# Editing a minibinder against a YCII-related domain

A histidine projected from a helix of the target, a YCII-related domain-containing protein, into a cluster of side chains from the second and third helices of a 63-residue minibinder. Nearby, the target offered methionines for nonpolar packing and a strand arginine for charge pairing. All structures and binding effects described here were computed, and none was measured.

Target sequence: MTQYMLSVHSVEGEVRDPMTEEEMRQSHKQLAVLEQQMHSAGAWVFSGRLHEPDTATVVRVSAGEVLTTDGPFAESKEHLGGFYVIQADDLDAALAWASKVTAAIRTPIEVRAFAAFADRPQAFEQFGD

Starting binder: PEFTEEDEEIYEEVLSLFETYKETGKQDYLWEGLSMLRDFEYENPDPEIVEEMVDEIFERAAQ

Predicted complex (target, then binder):
Amino acid sequence: MTQYMLSVHSVEGEVRDPMTEEEMRQSHKQLAVLEQQMHSAGAWVFSGRLHEPDTATVVRVSAGEVLTTDGPFAESKEHLGGFYVIQADDLDAALAWASKVTAAIRTPIEVRAFAAFADRPQAFEQFGD
Amino acid sequence: PEFTEEDEEIYEEVLSLFETYKETGKQDYLWEGLSMLRDFEYENPDPEIVEEMVDEIFERAAQ
Repeated sequence: MTQYMLSVHSVEGEVRDPMTEEEMRQSHKQLAVLEQQMHSAGAWVFSGRLHEPDTATVVRVSAGEVLTTDGPFAESKEHLGGFYVIQADDLDAALAWASKVTAAIRTPIEVRAFAAFADRPQAFEQFGD
Repeated sequence: PEFTEEDEEIYEEVLSLFETYKETGKQDYLWEGLSMLRDFEYENPDPEIVEEMVDEIFERAAQ
């Protein structure tokens, strides 16, 4: 099995008509059912959400000193807002899960595989002691 | 069963997120509120409390 990140990105300045109350209730119900299905299938690993990018801080080394600056790392209108991490046999299985998520929240879902240590050669098992 | 003080804090935060979502159209607020509500449902052992929380949030958010 390979782990995949299913990511939700927000677009700075994007305005949409909000969901109605009934649509929000249905979205919640769909996600609750989907999450139960992920657990039952052994696909659930972790999910998370991030605060707005203007709350971020970048830490770097510059001229031998550690510096901090406010704001996100990249000057971009698109920022990671939240995600699921799942286990799936292959990309097609991960896309099936992502299709259910995007249907529930009506937002595009980016699917990316983790570089999983479980797929590495035997010698790599001693690499991260 | 009744809401604890912690349950009330979760309720207020989720409601505030959904109200902000409705005012701004920013999808991050929807996602955050839904995620918090799902975390509450997963961690809470009492399905009656869970159902009451969900009903109160969506009844109030519609206003």

Binder helix 2 supplied most of the interface, reaching target M19, M24, H28 and R49. Each round edited the working design, the best so far, which was initially the starting binder.

## Round 1: M36V

M36V left predicted affinity about the same and was not kept. The helix 2 methionine had rested against target R49, which the shorter valine only grazed, and binder K22 lost contact with target M24. Neither contact appeared to contribute much.

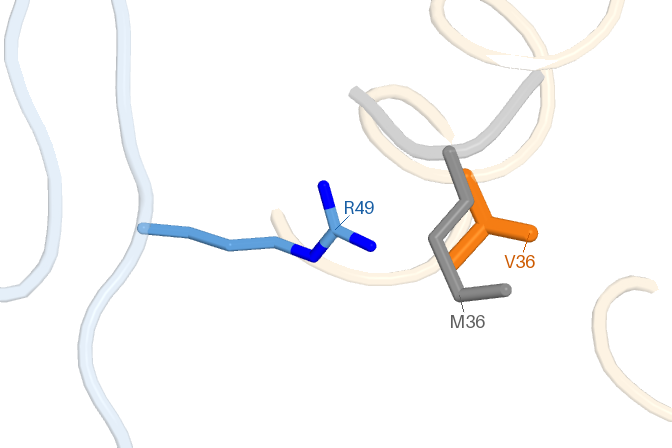
M36V beside target R49, with the old side chain in gray, the new one in orange and the target residue in blue. Throughout, dashed lines are the polar contacts of just the one model drawn; only those that persist from model to model count as bonds in the text.

## Round 2: F18L and L37H

Together, F18L and L37H scored far below the working design. F18 in helix 1 had packed against target M24, and L37 in helix 2 against target H28. The variant could not be placed confidently. Either shrinking the first side chain or making the second polar may have been responsible.

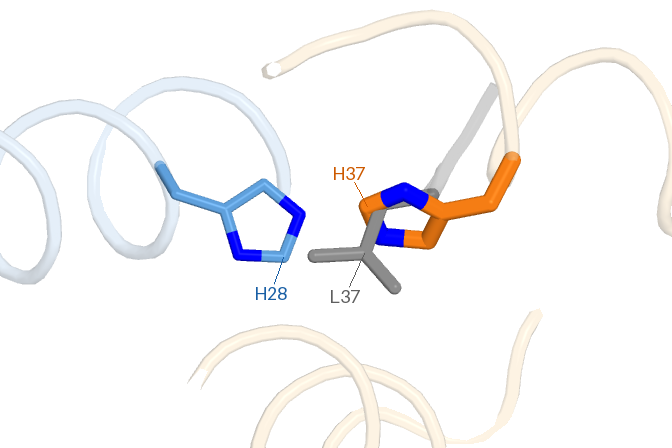
L37H shown with target H28.

## Round 3: Y42H and V54L

Y42H with V54L made no appreciable predicted difference, and neither was retained. H42 in helix 2 lost the tyrosine's contact with target H39, while L54 in helix 3 still met target H28. Binder E51 gained a salt bridge to target R25, so small effects may have cancelled.

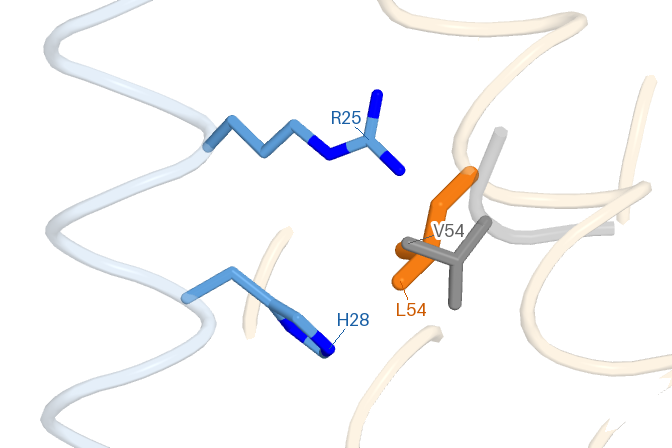
V54L shown with target R25 and H28.

## Round 4: A62R

A62R scored level with the working design and was set aside. The helix 3 alanine had made no steady contact. Arginine reached target E21 but also approached target R25, whose like charge may have offset any benefit.

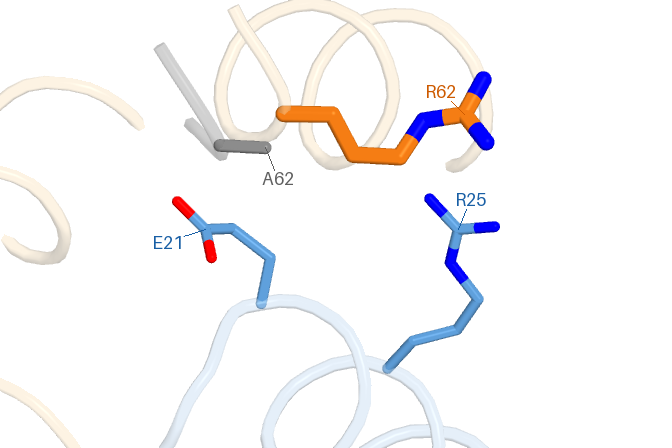
A62R shown with target E21 and R25.

## Round 5: E52L

The predicted effect of E52L was neutral, so glutamate stayed. Neither side chain at this helix 3 position engaged the target steadily, which probably explains why removing a charge mattered so little.

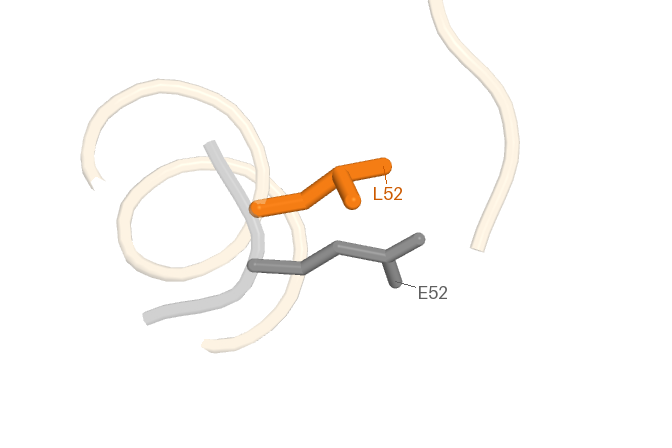
E52L, with no target residue near enough to draw.

## Round 6: L30V and L37N

Predicted affinity decreased with L30V and L37N. These helix 2 leucines had covered target M19 and M24 (from position 30) and target H28 (from position 37). No reliable bound arrangement emerged. Valine has less reach and asparagine is polar, so either could have eroded the nonpolar packing.

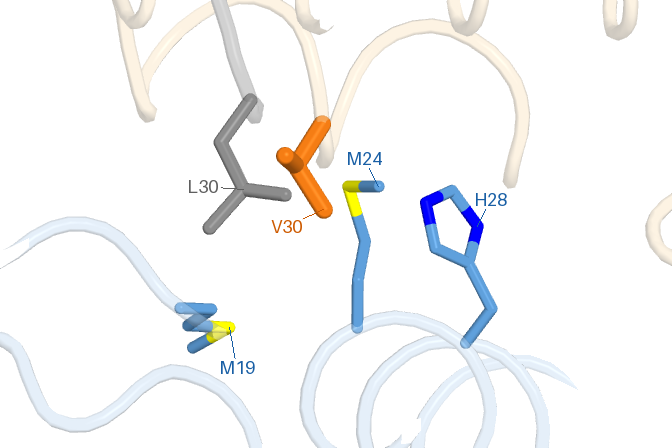
L30V shown with target M19, M24 and H28.

## Round 7: L30G

The L30G variant was expected to be a weaker binder. Glycine removed the side chain that had lain against target M19 and M24, and the binder's placement became uncertain. This single edit showed that position 30 mattered, plausibly through packing, although glycine also tends to destabilize helices.

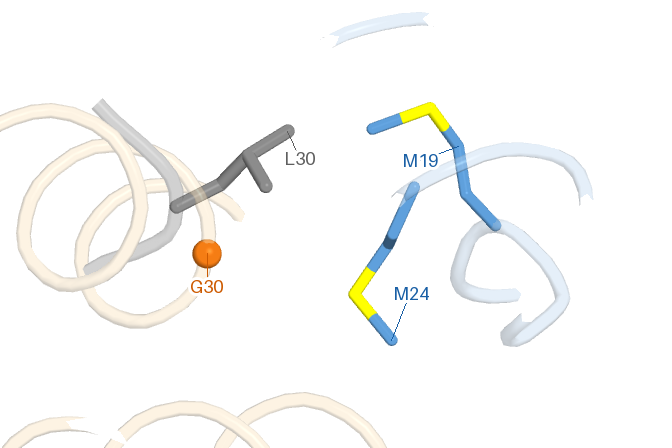
L30G shown with target M19 and M24.

## Round 8: Y29M and R38F

Y29M and R38F together left the prediction essentially unchanged and were not adopted. Position 29 in helix 2 had no steady contact before or after. R38 had touched target L31, formed a salt bridge with target E35 and hydrogen-bonded to target Y84. Phenylalanine instead lay against target H28, L31 and A32, perhaps exchanging polar bonds for packing of similar worth.

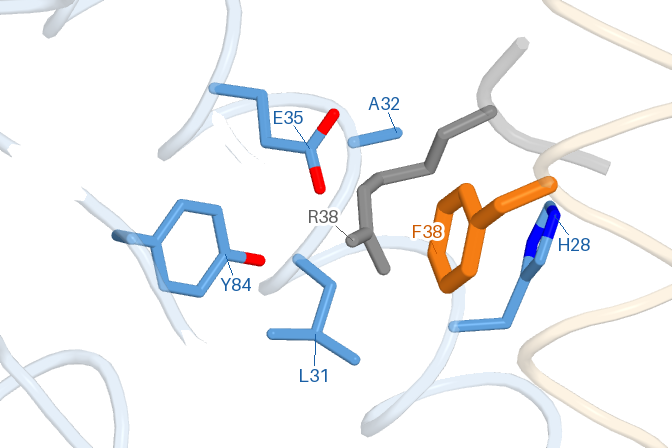
R38F shown with target H28, L31, A32, E35 and Y84.

## Round 9: F18D and W31M

F18D with W31M had a strongly negative predicted effect. F18 had contacted target M24, while W31 in helix 2 had met target V8 and I105. The edited complex could not be modelled with confidence. A carboxylate is a poor partner for methionine, and methionine lacks tryptophan's broad face, but the two costs could not be separated.

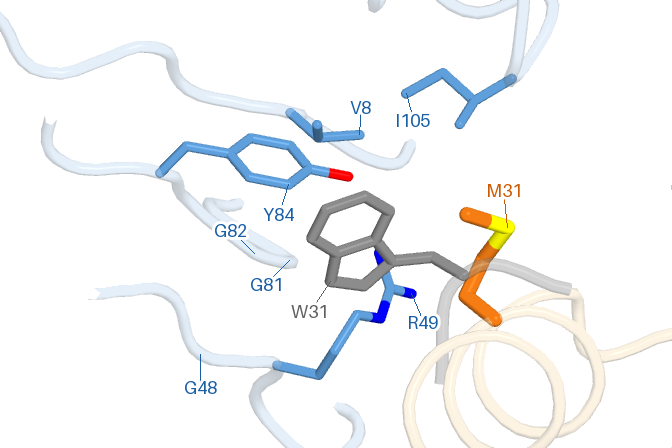
W31M shown with target V8, G48, R49, G81, G82, Y84 and I105.

## Round 10: R38Y

R38Y scored about the same as the working design, which kept its arginine. Tyrosine gave up the salt bridge to target E35 and settled against target A32, E35 and H39, while binder Y29 gained a hydrogen bond to target E52. In this background, the salt bridge again seemed replaceable.

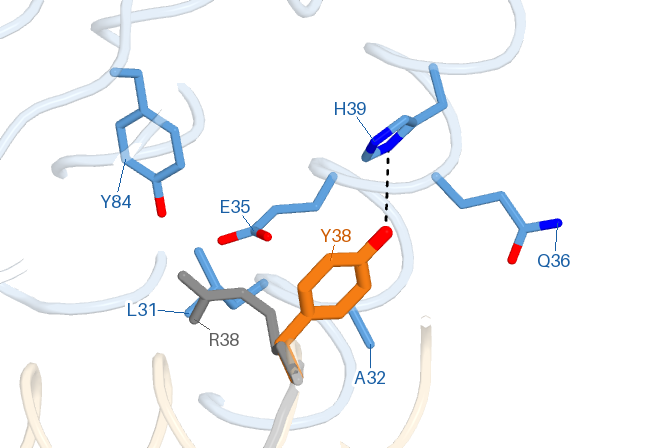
R38Y shown with target L31, A32, E35, Q36, H39 and Y84.

## Round 11: L30F

With L30F, predicted affinity increased greatly, and the variant became the working design. Phenylalanine preserved the contacts with target M19 and M24 and extended to target S27. Binder S35 also gained a hydrogen bond to target R49. Flexible methionine side chains fit well against aromatic rings, and the larger residue probably filled space that leucine had left open.

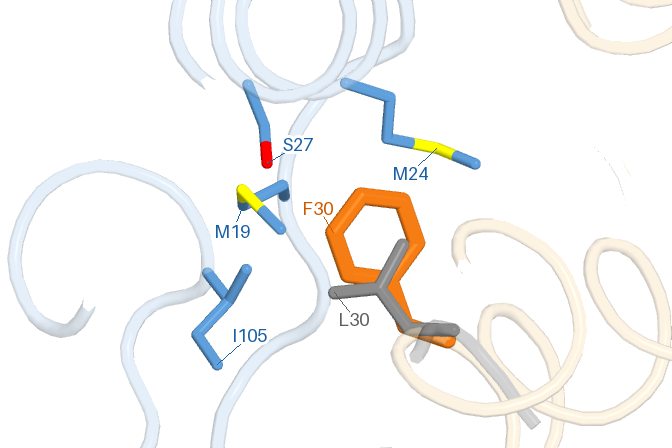
L30F shown with target M19, M24, S27 and I105.

## Round 12: F30S and E41N

Combining F30S and E41N sharply decreased predicted affinity. F30 had lain against target M19, M24 and S27, while E41, further along helix 2, had touched and hydrogen-bonded to target H28. The variant had no dependable placement. A penalty for small, polar serine would fit the earlier results at position 30, but E41N may have contributed.

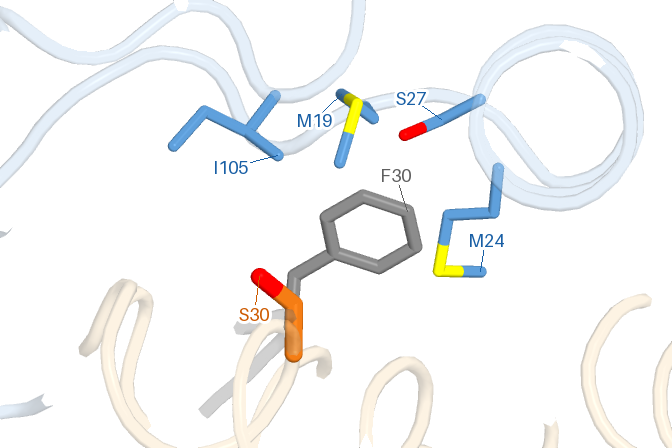
F30S shown with target M19, M24, S27 and I105.

## Round 13: F18Y and R38Y

The design carrying F18Y and R38Y was expected to be a much weaker binder. Y18 still met target M24. Y38 touched target E35 but lost the salt bridge and the contacts with target L31 and A32, and binder W31 parted from target V8. The earlier neutrality of R38Y cast suspicion on the new hydroxyl at position 18, although R38Y had not been tested alone alongside F30.

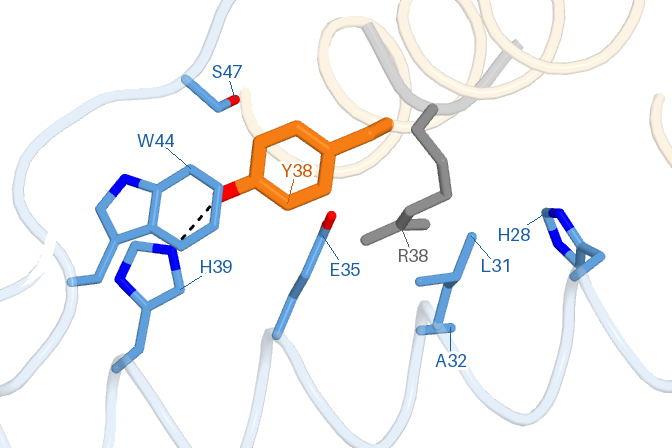
R38Y shown with target H28, L31, A32, E35, H39, W44 and S47.

## Round 14: K26R and D39E

K26R with D39E scored above the working design, and both edits were carried forward. In the loop before helix 2, lysine had brushed target E14 and V15, and arginine brushed only E14. E39 preserved the salt bridge to target R49.

The clearer changes lay elsewhere. Binder K22 exchanged its contact with target M24 for a hydrogen bond to the backbone of target M19, and binder D55 gained a salt bridge and a backbone hydrogen bond to target R25. A small repositioning may explain the gain, which could not be assigned to either edit.

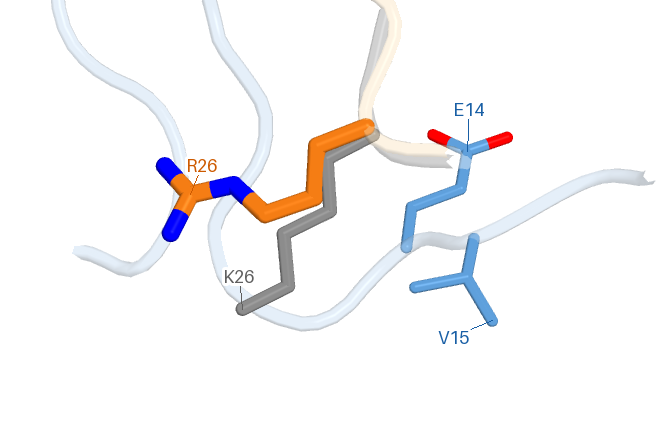
K26R shown with target E14 and V15.

## Round 15: G25K and F58W

Predicted affinity held steady with G25K and F58W, and neither was kept. The loop lysine lay against target R16 and P18, replacing glycine's backbone hydrogen bond to R16. In helix 3, tryptophan retained the contacts with target M24, R25 and H28 and added a hydrogen bond to H28. Binder K22 and D55 lost their recently acquired hydrogen bonds, so gains and losses may have balanced.

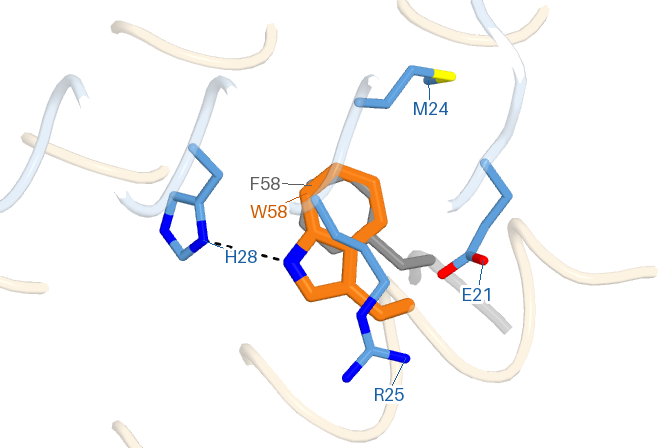
F58W shown with target E21, M24, R25 and H28.

## Round 16: Y42R and V50I

Y42R and V50I had a neutral predicted effect, leaving the working design in place. Where tyrosine had met target H39, arginine formed a salt bridge with target E35, touched target W44 and hydrogen-bonded to target S47. Binder S35, however, lost its hydrogen bonds to target R49, possibly cancelling the benefit. Position 50 in helix 3 made no steady contact in either form.

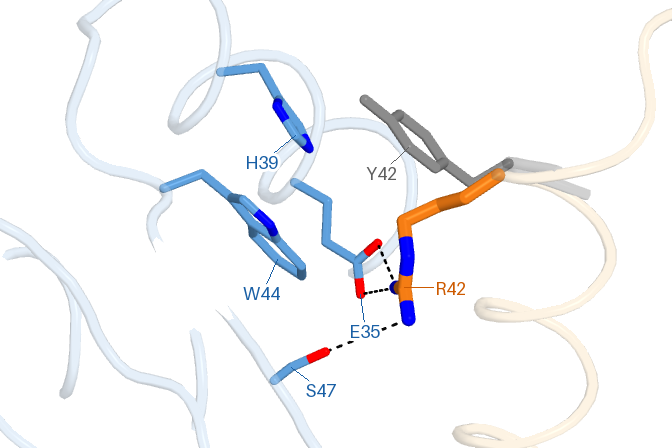
Y42R shown with target E35, H39, W44 and S47.

## Round 17: M36L

M36L scored on a par with the working design and was not retained. Leucine leaned on target R49 as methionine had. Together with M36V, this suggested that position 36 tolerated nonpolar side chains of different shapes.

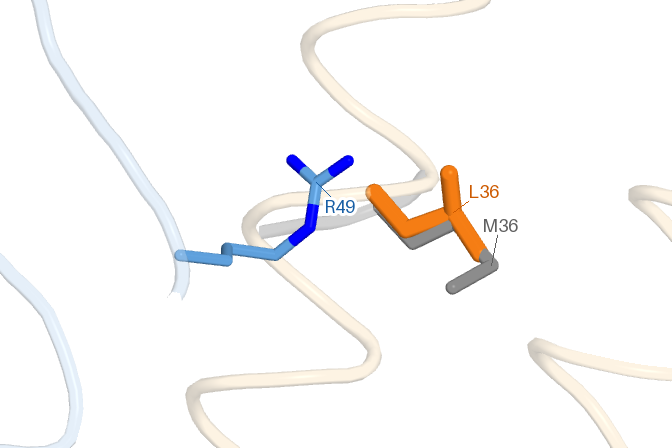
M36L shown with target R49.

## The design with K26R, L30F and D39E

The best design overall carried L30F from round 11 and K26R and D39E from round 14. It scored far above the starting binder, and its interface was predicted with confidence.

Final binder: PEFTEEDEEIYEEVLSLFETYKETGRQDYFWEGLSMLREFEYENPDPEIVEEMVDEIFERAAQ

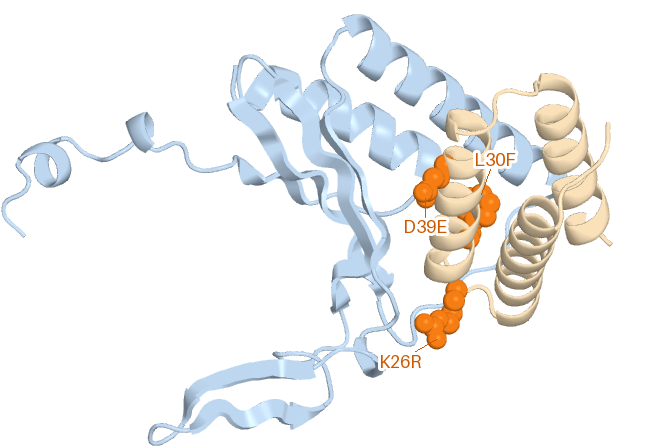
The final complex, with the target in pale blue, the binder in pale orange and the side chains changed by K26R, L30F and D39E as orange spheres.

The predictions favored a nonpolar, largely aromatic core. The clearest preference was for phenylalanine at binder position 30, against target M19, M24 and S27. Paired edits gave less direct support for keeping binder F18 against target M24, binder W31 against target V8 and I105, and binder L37 and E41 against target H28.

Around this core, the favored design placed a glutamate at position 39 opposite target R49, introduced together with a loop arginine at 26, and kept arginine at 38 opposite target E35. Aromatic residues at 38 were tolerated in the starting background but remained doubtful alongside F30. Binder positions 36, 42, 54 and 58 accepted the replacements tried without net gain, even when new contacts formed. The predictions argued chiefly against shrinking position 30 and, more tentatively, against smaller or more polar side chains at 18, 31 and 37.